The target, an antibiotic biosynthesis monooxygenase from Ideonella sp. (possibly one domain of it): MTPALEDVATTFPDDLAKAVFRVDKFIVPGPSLPAFFAKMHEIQQVVRQMPGCRRDLLLQQSGGAGEFNVVRIIEWASTEAVESAIATMQRRFKEEGFDPTAFFVQHLGAKTDFGLYRVA

The starting binder, a nanobody numbered sequentially along its chain rather than by an antibody scheme: QVQLVETGGGLVQAGGSLRLSCAASGNISGIGTMGWFRQAPGKQRELVAAITRGGSTDYADSVKGRFTISRDNTKGSVYLQMNSLKPEDTAVYYCAAWDLYSIYNIPGYWGRGTQVTVSS

Co-folded model of the target and the binder:
Amino acid sequence: MTPALEDVATTFPDDLAKAVFRVDKFIVPGPSLPAFFAKMHEIQQVVRQMPGCRRDLLLQQSGGAGEFNVVRIIEWASTEAVESAIATMQRRFKEEGFDPTAFFVQHLGAKTDFGLYRVA
Amino acid sequence: QVQLVETGGGLVQAGGSLRLSCAASGNISGIGTMGWFRQAPGKQRELVAAITRGGSTDYADSVKGRFTISRDNTKGSVYLQMNSLKPEDTAVYYCAAWDLYSIYNIPGYWGRGTQVTVSS
Repeated sequence: MTPALEDVATTFPDDLAKAVFRVDKFIVPGPSLPAFFAKMHEIQQVVRQMPGCRRDLLLQQSGGAGEFNVVRIIEWASTEAVESAIATMQRRFKEEGFDPTAFFVQHLGAKTDFGLYRVA
Repeated sequence: QVQLVETGGGLVQAGGSLRLSCAASGNISGIGTMGWFRQAPGKQRELVAAITRGGSTDYADSVKGRFTISRDNTKGSVYLQMNSLKPEDTAVYYCAAWDLYSIYNIPGYWGRGTQVTVSS
């Protein structure tokens, strides 16, 4: 009996058509990088366990002329997954007594660029 | 893209009043909370006032009773009425907006700032 190649599951484009990508760009001054990365890694540990989080990358610039030295890319299975994650993180910050606006404003430059994207 | 543009800054005598305006342009449907930060020379940027889409407000202690924030959700505009101004209110005032989809709960959009100078 010869196994047929058509038995291999094919990923259809609609899995990617529903996916949403969060691409968040930061300008983080050098002295702030250790505190910023420590907090972001803490957040990533929580986010990576959430339903619908497929990938969470925190990137540091290693070249190029771009003005943002830190980029975070999060692939979510759906818009609903993003909405649920936002509610979870807001509740978690409130319960911890953490003020994200105060923390991030103190450690970031004047510019951020946050975006929600789909596969074209 | 969202752009925030501040107007209404200037020079005013102590005890006087100013009204700051911030207009959002572009795809404003993703904007949640809007607010004002200020930065005096040699100081860190601080939150002055914020207002949610539902109209809930928060103020820095140093401005309570003197400043009033308001917004027009339809226009994507936010306003800061500043009364009983003091020389210590002298700063660059920045309009800021929080992205509804950000899990950080920090401003994703910033204006270029408008100077407010309060002379004694």

The site lay between the target's helices and strands, mixing greasy residues such as Phe26, Met40, Ile86 and Phe114 with charged ones such as Arg22, Asp24 and Arg72. The nanobody reached it mainly through its CDR3 loop, with some help from the framework. All structures and effects here came from computational prediction and may not match real binding. The starting design served as the current lead until a mutant outperformed it.

Consider leucine in place of Ile103 with serine in place of Asn105, which tended to worsen predicted binding. In CDR3, Ile103 had rested against the target's helical Ala85, Ile86 and Met89, while Asn105 had a backbone hydrogen bond with target Thr101. The mutant could not be placed with confidence, and either substitution could have been responsible.

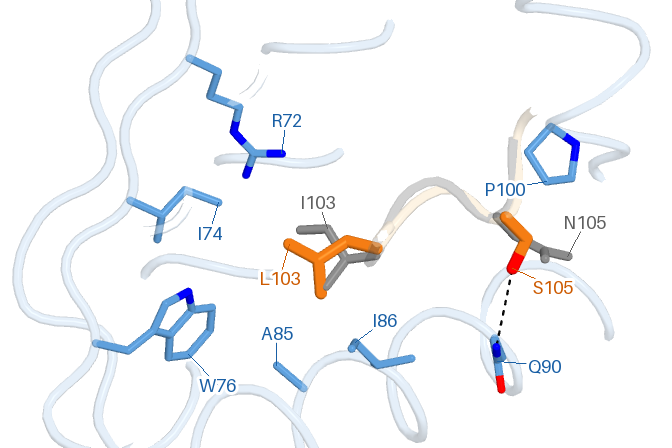
Leu103 and Ser105 near target Ala85, Ile86, Gln90 and Pro100, with old side chains in gray, new ones in orange and target residues in blue. In every panel, a dashed line is a polar contact in that particular model; the discussion ignores those that don't recur across predictions.

With glutamate in place of Asp99 and serine in place of Ile103, the binder's predicted affinity fell. Asp99 had formed a salt bridge with target Arg22, and glutamate kept the charge on a longer arm. Serine offered little to the greasy helix face that Ile103 had covered, a plausible cost, though no reliable pose emerged to confirm it.

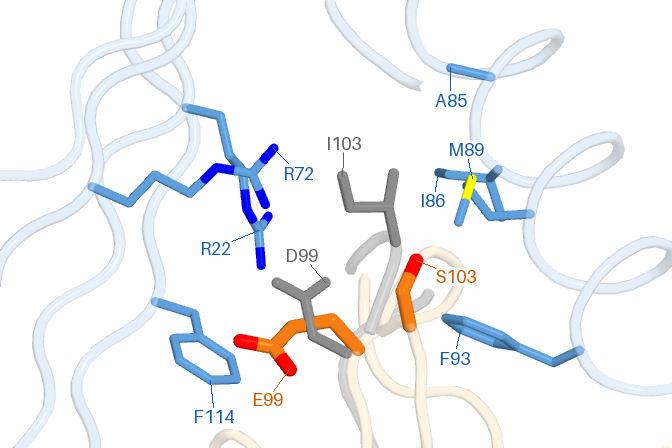
Glu99 and Ser103 laid onto the earlier pose, near target Arg22, Ala85, Ile86 and Met89.

Computed affinity dropped sharply with histidines in place of both Ser102 and Asn105. Ser102 had only grazed target Arg22, Ile86 and Phe114, and Asn105 had bonded to target Thr101. The rings may have been awkward to fit so close together in the loop, but the mutant's position was too uncertain to tell.

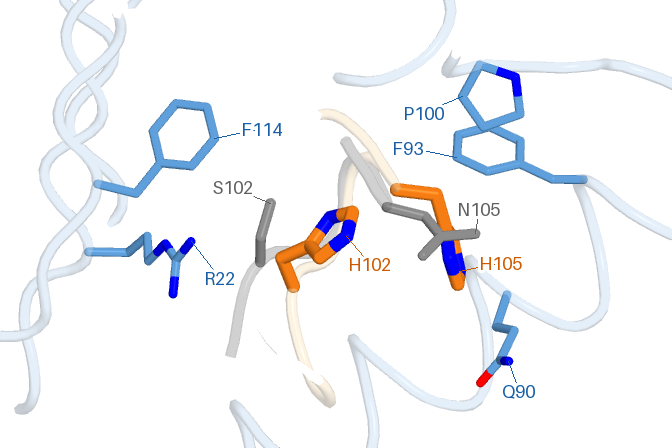
His102 and His105 near target Arg22, Gln90, Pro100 and Phe114.

Tyrosine in place of Asn105 was predicted to make the binder less potent. This lone substitution left no trustworthy model of the complex. Since the old link to target Thr101 was a backbone hydrogen bond, the large ring may have acted indirectly, by changing how the loop sat.

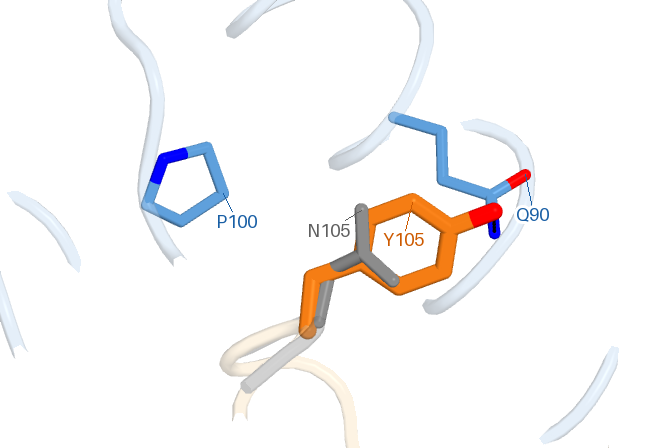
Tyr105 beside target Gln90 and Pro100.

Next came tyrosine in place of Asp99, glycine in place of Ser102 and phenylalanine in place of Tyr104, which together worsened modelled binding. Tyr104 had hydrogen-bonded to target Asp24 and Arg72 while lying against Phe26, Met40, Phe104 and Phe114. The mutant lacked that hydroxyl and the charge facing Arg22, and glycine probably loosened the loop. With its pose unresolved, these effects could not be separated.

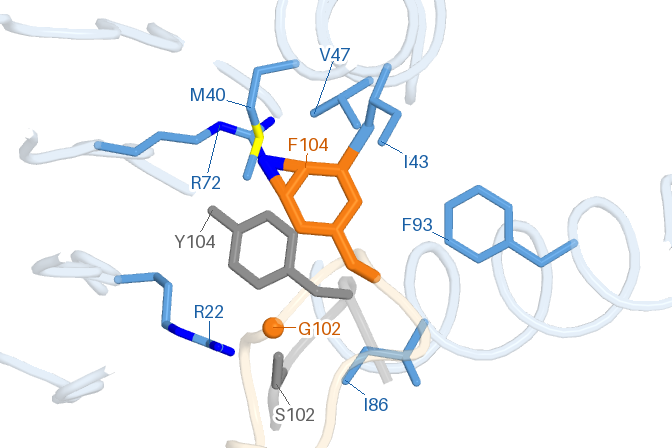
Phe104 and Gly102 among target Arg22, Met40, Ile43 and Arg72.

The binder was then given asparagine in place of Trp98, aspartate in place of Tyr101 and leucine in place of Tyr104, and its expected affinity declined. Trp98 had only brushed target Thr101, whereas Tyr101 had leaned on target Ile86 and Leu116, poor company for a carboxylate. All three aromatic rings went at once, and no dependable pose showed which mattered.

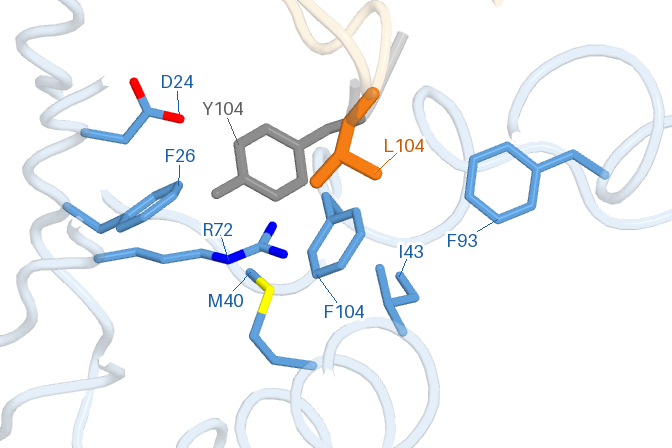
Leu104 among target Asp24, Phe26, Met40, Ile43 and Phe104.

Predicted affinity decreased steeply following glutamate in place of Ile103 and arginine in place of Tyr104. Both old side chains had lain against largely nonpolar surfaces. Burying charges there would be costly, and arginine might also have been repelled by target Arg72, although the model settled on no clear arrangement.

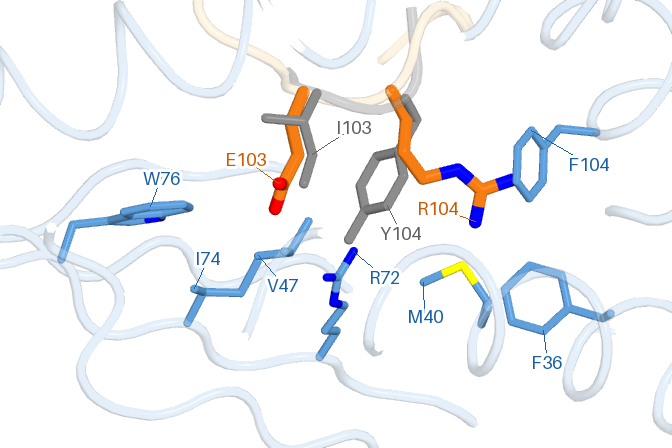
Glu103 and Arg104 overlaid on the earlier pose, near target Met40, Arg72, Trp76 and Phe104.

Histidine in place of Asp99 was expected to render the binder less potent than the current lead. It traded the acid paired with target Arg22 for a bulkier, mostly neutral ring. The complex was modelled too uncertainly to say whether charge or shape was the trouble.

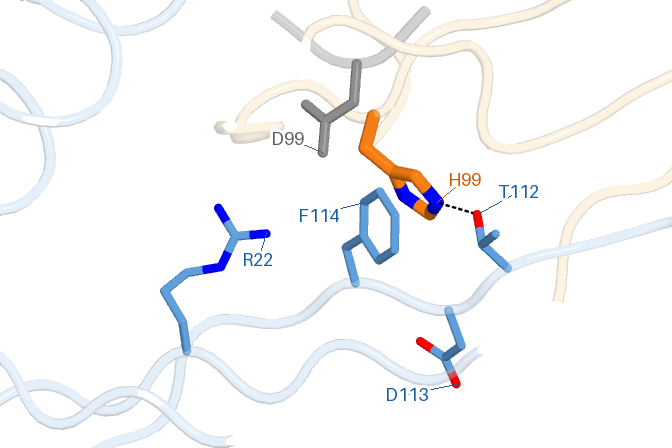
His99 near target Arg22, Asp113 and Phe114.

Consider tryptophan in place of Tyr101 with lysine in place of Tyr104, which greatly worsened predicted binding. Tryptophan enlarged the ring that had met target Ile86 and Leu116, while lysine put a positive charge where tyrosine had touched target Phe26, Met40 and Arg72. No convincing pose resulted, but the parallel with the arginine mutant suggested that this pocket disfavored cations.

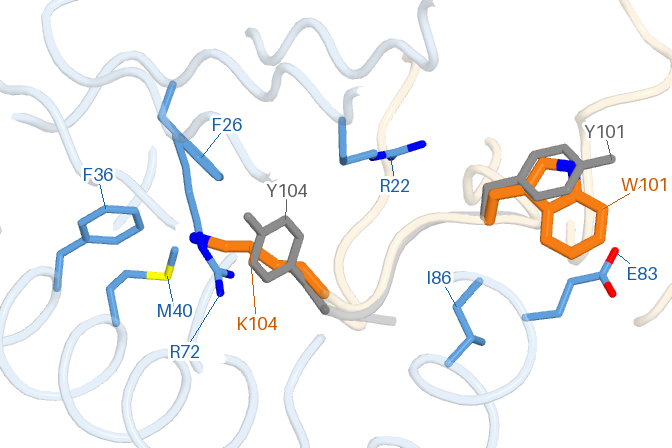
Trp101 and Lys104 set onto the earlier pose, near target Phe26, Met40, Arg72 and Ile86.

With leucine in place of Tyr104, asparagine in place of Ile106 and histidine in place of Gly108, computed affinity fell a long way. Ile106 had nestled against target Pro100, Phe104 and Phe114, and Gly108 had a backbone hydrogen bond with target Thr112. A polar amide on that greasy patch, or a ring where there had been no side chain, could each have hurt. The mutant's placement remained unclear.

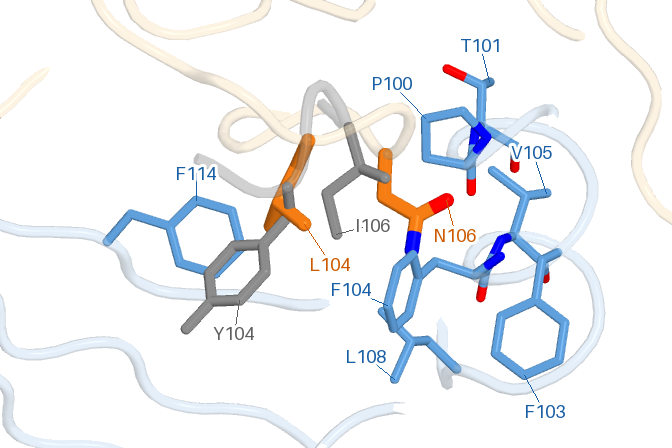
Leu104 and Asn106 superposed on the earlier pose, near target Pro100, Phe104, Val105 and Phe114.

Predicted affinity increased greatly following leucine in place of Tyr104 alone. The hydrogen bonds to target Asp24 and Arg72 disappeared, and leucine settled among target Phe26, Met40, Ile43 and Phe104. Binder Pro107 also gained contact with target Thr101. A compact hydrocarbon apparently suited this pocket better than a long ring with a polar tip, implying that the earlier Leu104 mutants had suffered from their accompanying substitutions. This mutant became the current lead.

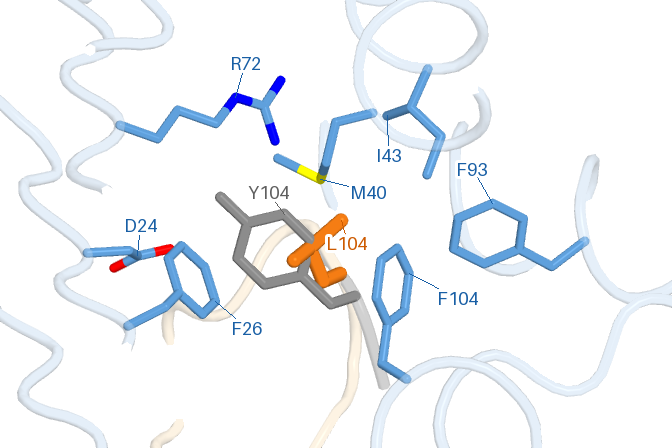
Leu104 with target Asp24, Phe26, Met40, Ile43, Arg72 and Phe104.

Threonine in place of Asp99 with lysine in place of Tyr109 made the binder more potent in the model. Thr99 gave up the salt bridge and only skimmed target Arg22 and Phe114. Lys109 formed a salt bridge with target Asp113, where tyrosine had merely grazed Phe114. The binder's framework residues Phe37, Gln44 and Arg45 gained contacts with target Val105, His107 and Gly109, respectively, while Pro107 left target Thr101 and Gly108 lost its bond to target Thr112. The new charge pair may have helped, but neither substitution was tested alone. Both were carried into the current lead.

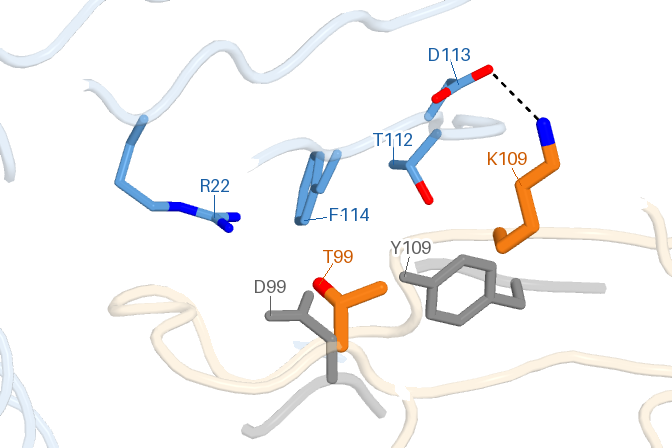
Thr99 and Lys109 near target Arg22, Asp113 and Phe114.

Take histidine in place of Ser102 with alanine in place of Gly108, a pairing that weakened predicted binding. His102 reached further than serine, hydrogen-bonding to target Asp24 and, through its backbone, Gln90. Ala108 kept glycine's backbone bond to target Phe114 and added packing there. However, binder Tyr101 slipped off target Thr79 and Val82, and binder Leu47 lost a bond to target Gln106. The local gains may have come at the expense of the wider fit.

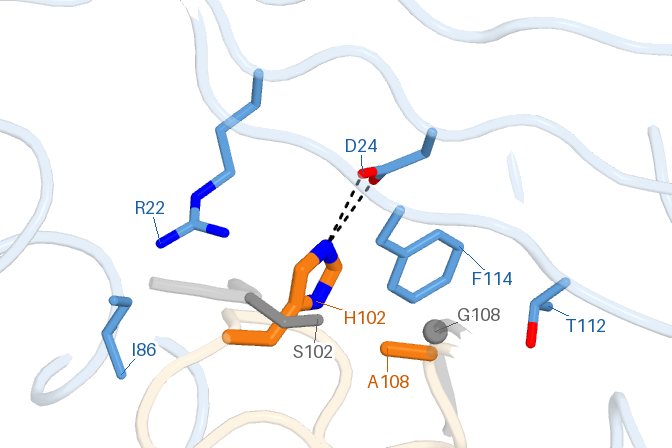
His102 and Ala108 near target Arg22, Asp24, Thr112 and Phe114.

With arginine in place of Lys109, expected affinity held roughly steady. The salt bridge to target Asp113 persisted, suggesting that either positive side chain could serve. The current lead kept lysine.

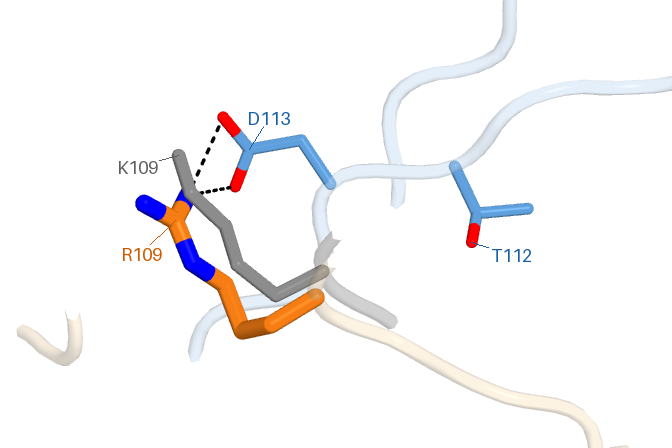
Arg109 beside target Thr112 and Asp113.

Modelled affinity decreased sharply following leucine in place of Thr99 and serines in place of Asn105 and Gly108. Leu99 made only glancing contact with target Phe114. Ser105 gained a backbone bond to target Thr101, which asparagine had by now only brushed, and Ser108 kept the backbone bond to Phe114. Farther away, binder Arg45 lost its contacts with target Gly109 and Lys111. These changes did not readily explain so large a drop, though a side chain at 108 may have nudged the binder aside.

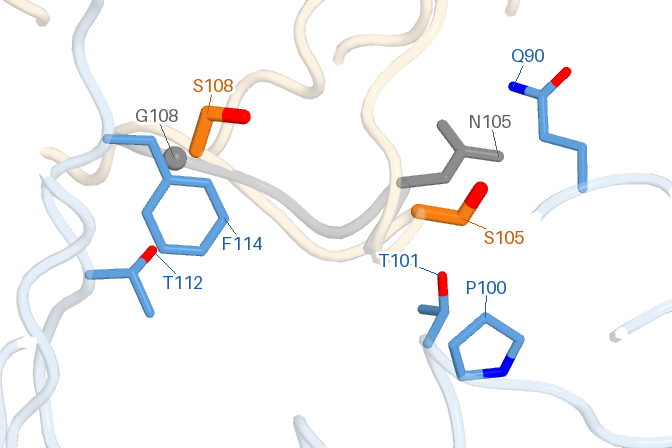
Ser105 and Ser108 near target Gln90, Thr101, Thr112 and Phe114.

Asparagine in place of Ser102 left the binder about equally potent in the prediction. It packed against target Phe114, which serine had only grazed, but this brought no clear benefit, and the current lead stood.

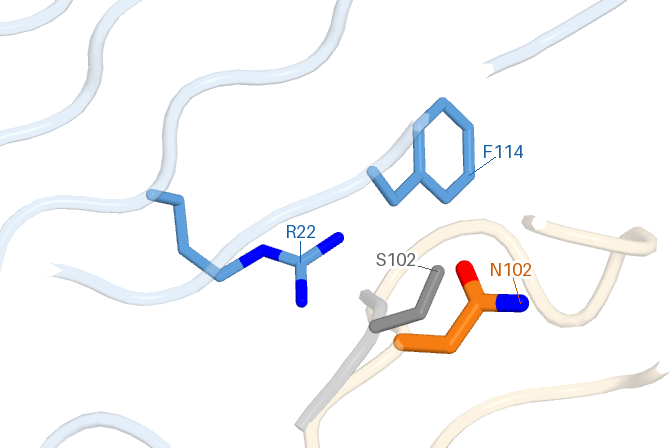
Asn102 near target Arg22 and Phe114.

Consider isoleucine in place of Ser102 with methionine in place of Ile103, which tended to worsen computed binding. Ile102 made a backbone bond to target Gln90, and Met103 extended isoleucine's contacts with target Trp76 and Met89 to Ala85 and Ile86. Yet binder Leu104 shifted from target Phe26 toward Phe93, and Tyr101 again lost target Thr79 and Val82. As in the mutant with His102 and Ala108, a bulky residue at 102 may have displaced its neighbors.

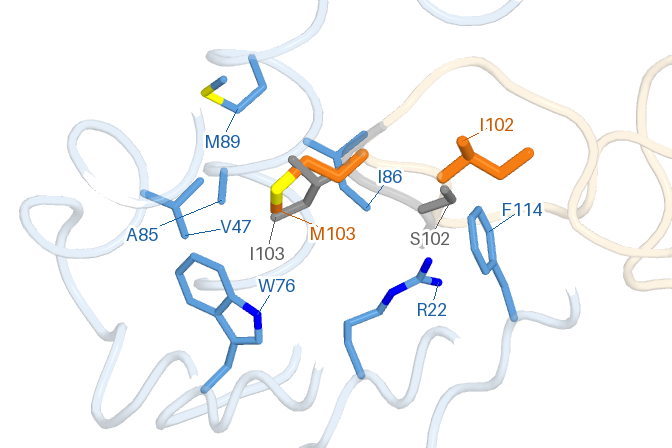
Ile102 and Met103 near target Arg22, Trp76, Ile86 and Met89.

With phenylalanine in place of Tyr101, predicted affinity barely moved. The ring still lay against target Thr79, Val82, Glu83 and Leu116, added Ile86, and kept its backbone bond to Arg22. The hydroxyl therefore seemed dispensable, though the current lead retained tyrosine.

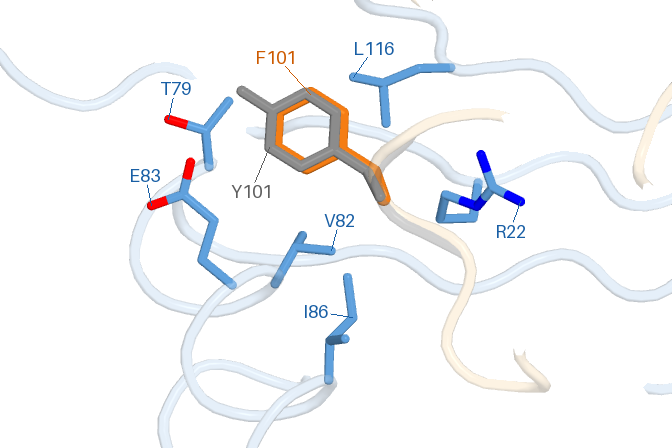
Phe101 among target Thr79, Val82, Glu83, Ile86 and Leu116.

Computed affinity increased following isoleucine in place of Thr99, aspartate in place of Ser102 and phenylalanine in place of Ile106. Where threonine had hardly engaged, Ile99 packed against target Phe114 and Leu116 and made a backbone bond to Arg22. Asp102 formed a salt bridge with Arg22, despite sitting near the like charge of target Asp24. Phe106 kept target Phe104 and Val105 while exchanging Pro100 and Phe114 for Thr101, Leu108 and Thr112. Binder Leu100 and Asn105 gained hydrogen bonds to target Arg22 and Gln90, respectively, as some framework contacts faded. Fuller packing and the restored charge pairing probably contributed, but no single substitution could take the credit. All three were kept.

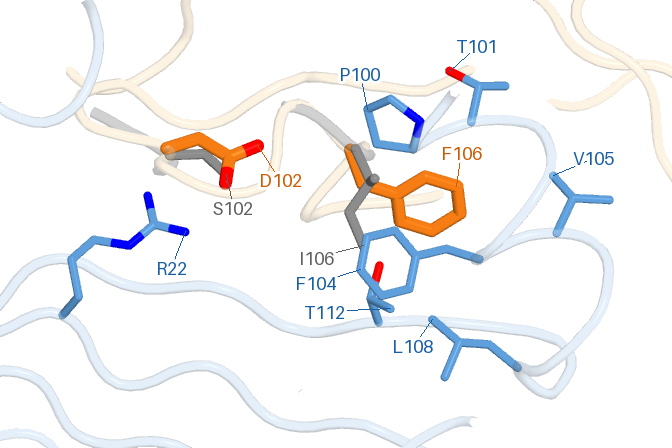
Asp102 and Phe106 near target Arg22, Thr101, Phe104, Val105 and Leu108.

That mutant was the best overall, with a confidently modelled interface and far better predicted binding than the start. It carried Ile99, Asp102, Leu104, Phe106 and Lys109.

Its sequence: QVQLVETGGGLVQAGGSLRLSCAASGNISGIGTMGWFRQAPGKQRELVAAITRGGSTDYADSVKGRFTISRDNTKGSVYLQMNSLKPEDTAVYYCAAWILYDILNFPGKWGRGTQVTVSS

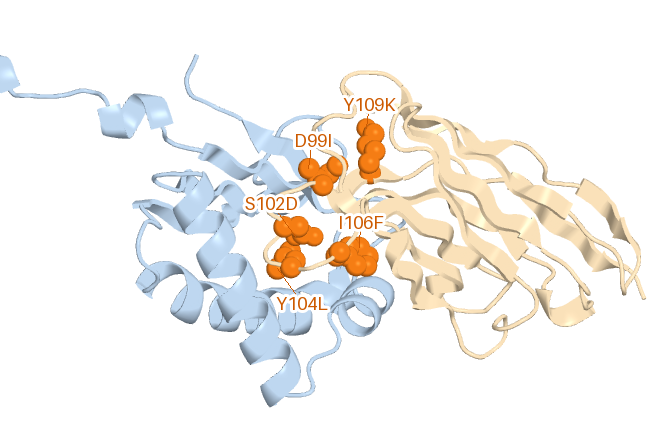
The whole final complex, with the target in pale blue, the binder in pale orange and side chains that differ from the start as orange spheres.

For this target, the predictions favored a largely hydrophobic CDR3. The clearest preference was for leucine at binder position 104, in the pocket of target Phe26, Met40, Ile43 and Phe104. Around it, they favored tyrosine or phenylalanine at 101 and isoleucine at 103 against the helix running from target Thr79 to Met89. Isoleucine at 99 and phenylalanine at 106 covered further greasy patches, though their support came only from a combined mutant.

The favored polar residues were aspartate at 102 facing target Arg22, asparagine at 105 facing Gln90, and glycine at 108, pairing backbone to backbone with Phe114. Lysine and arginine did equally well at 109, although the salt bridge to target Asp113 was not evident in the final model.

The predictions argued against histidine at 99 and tyrosine at 105. More tentatively, since these came only in combinations, they disfavored charges at 101, 103 or 104, histidine or isoleucine at 102, asparagine at 106 and any side chain tried at 108. Extra contacts were not enough when they came with a poorer fit elsewhere in the loop.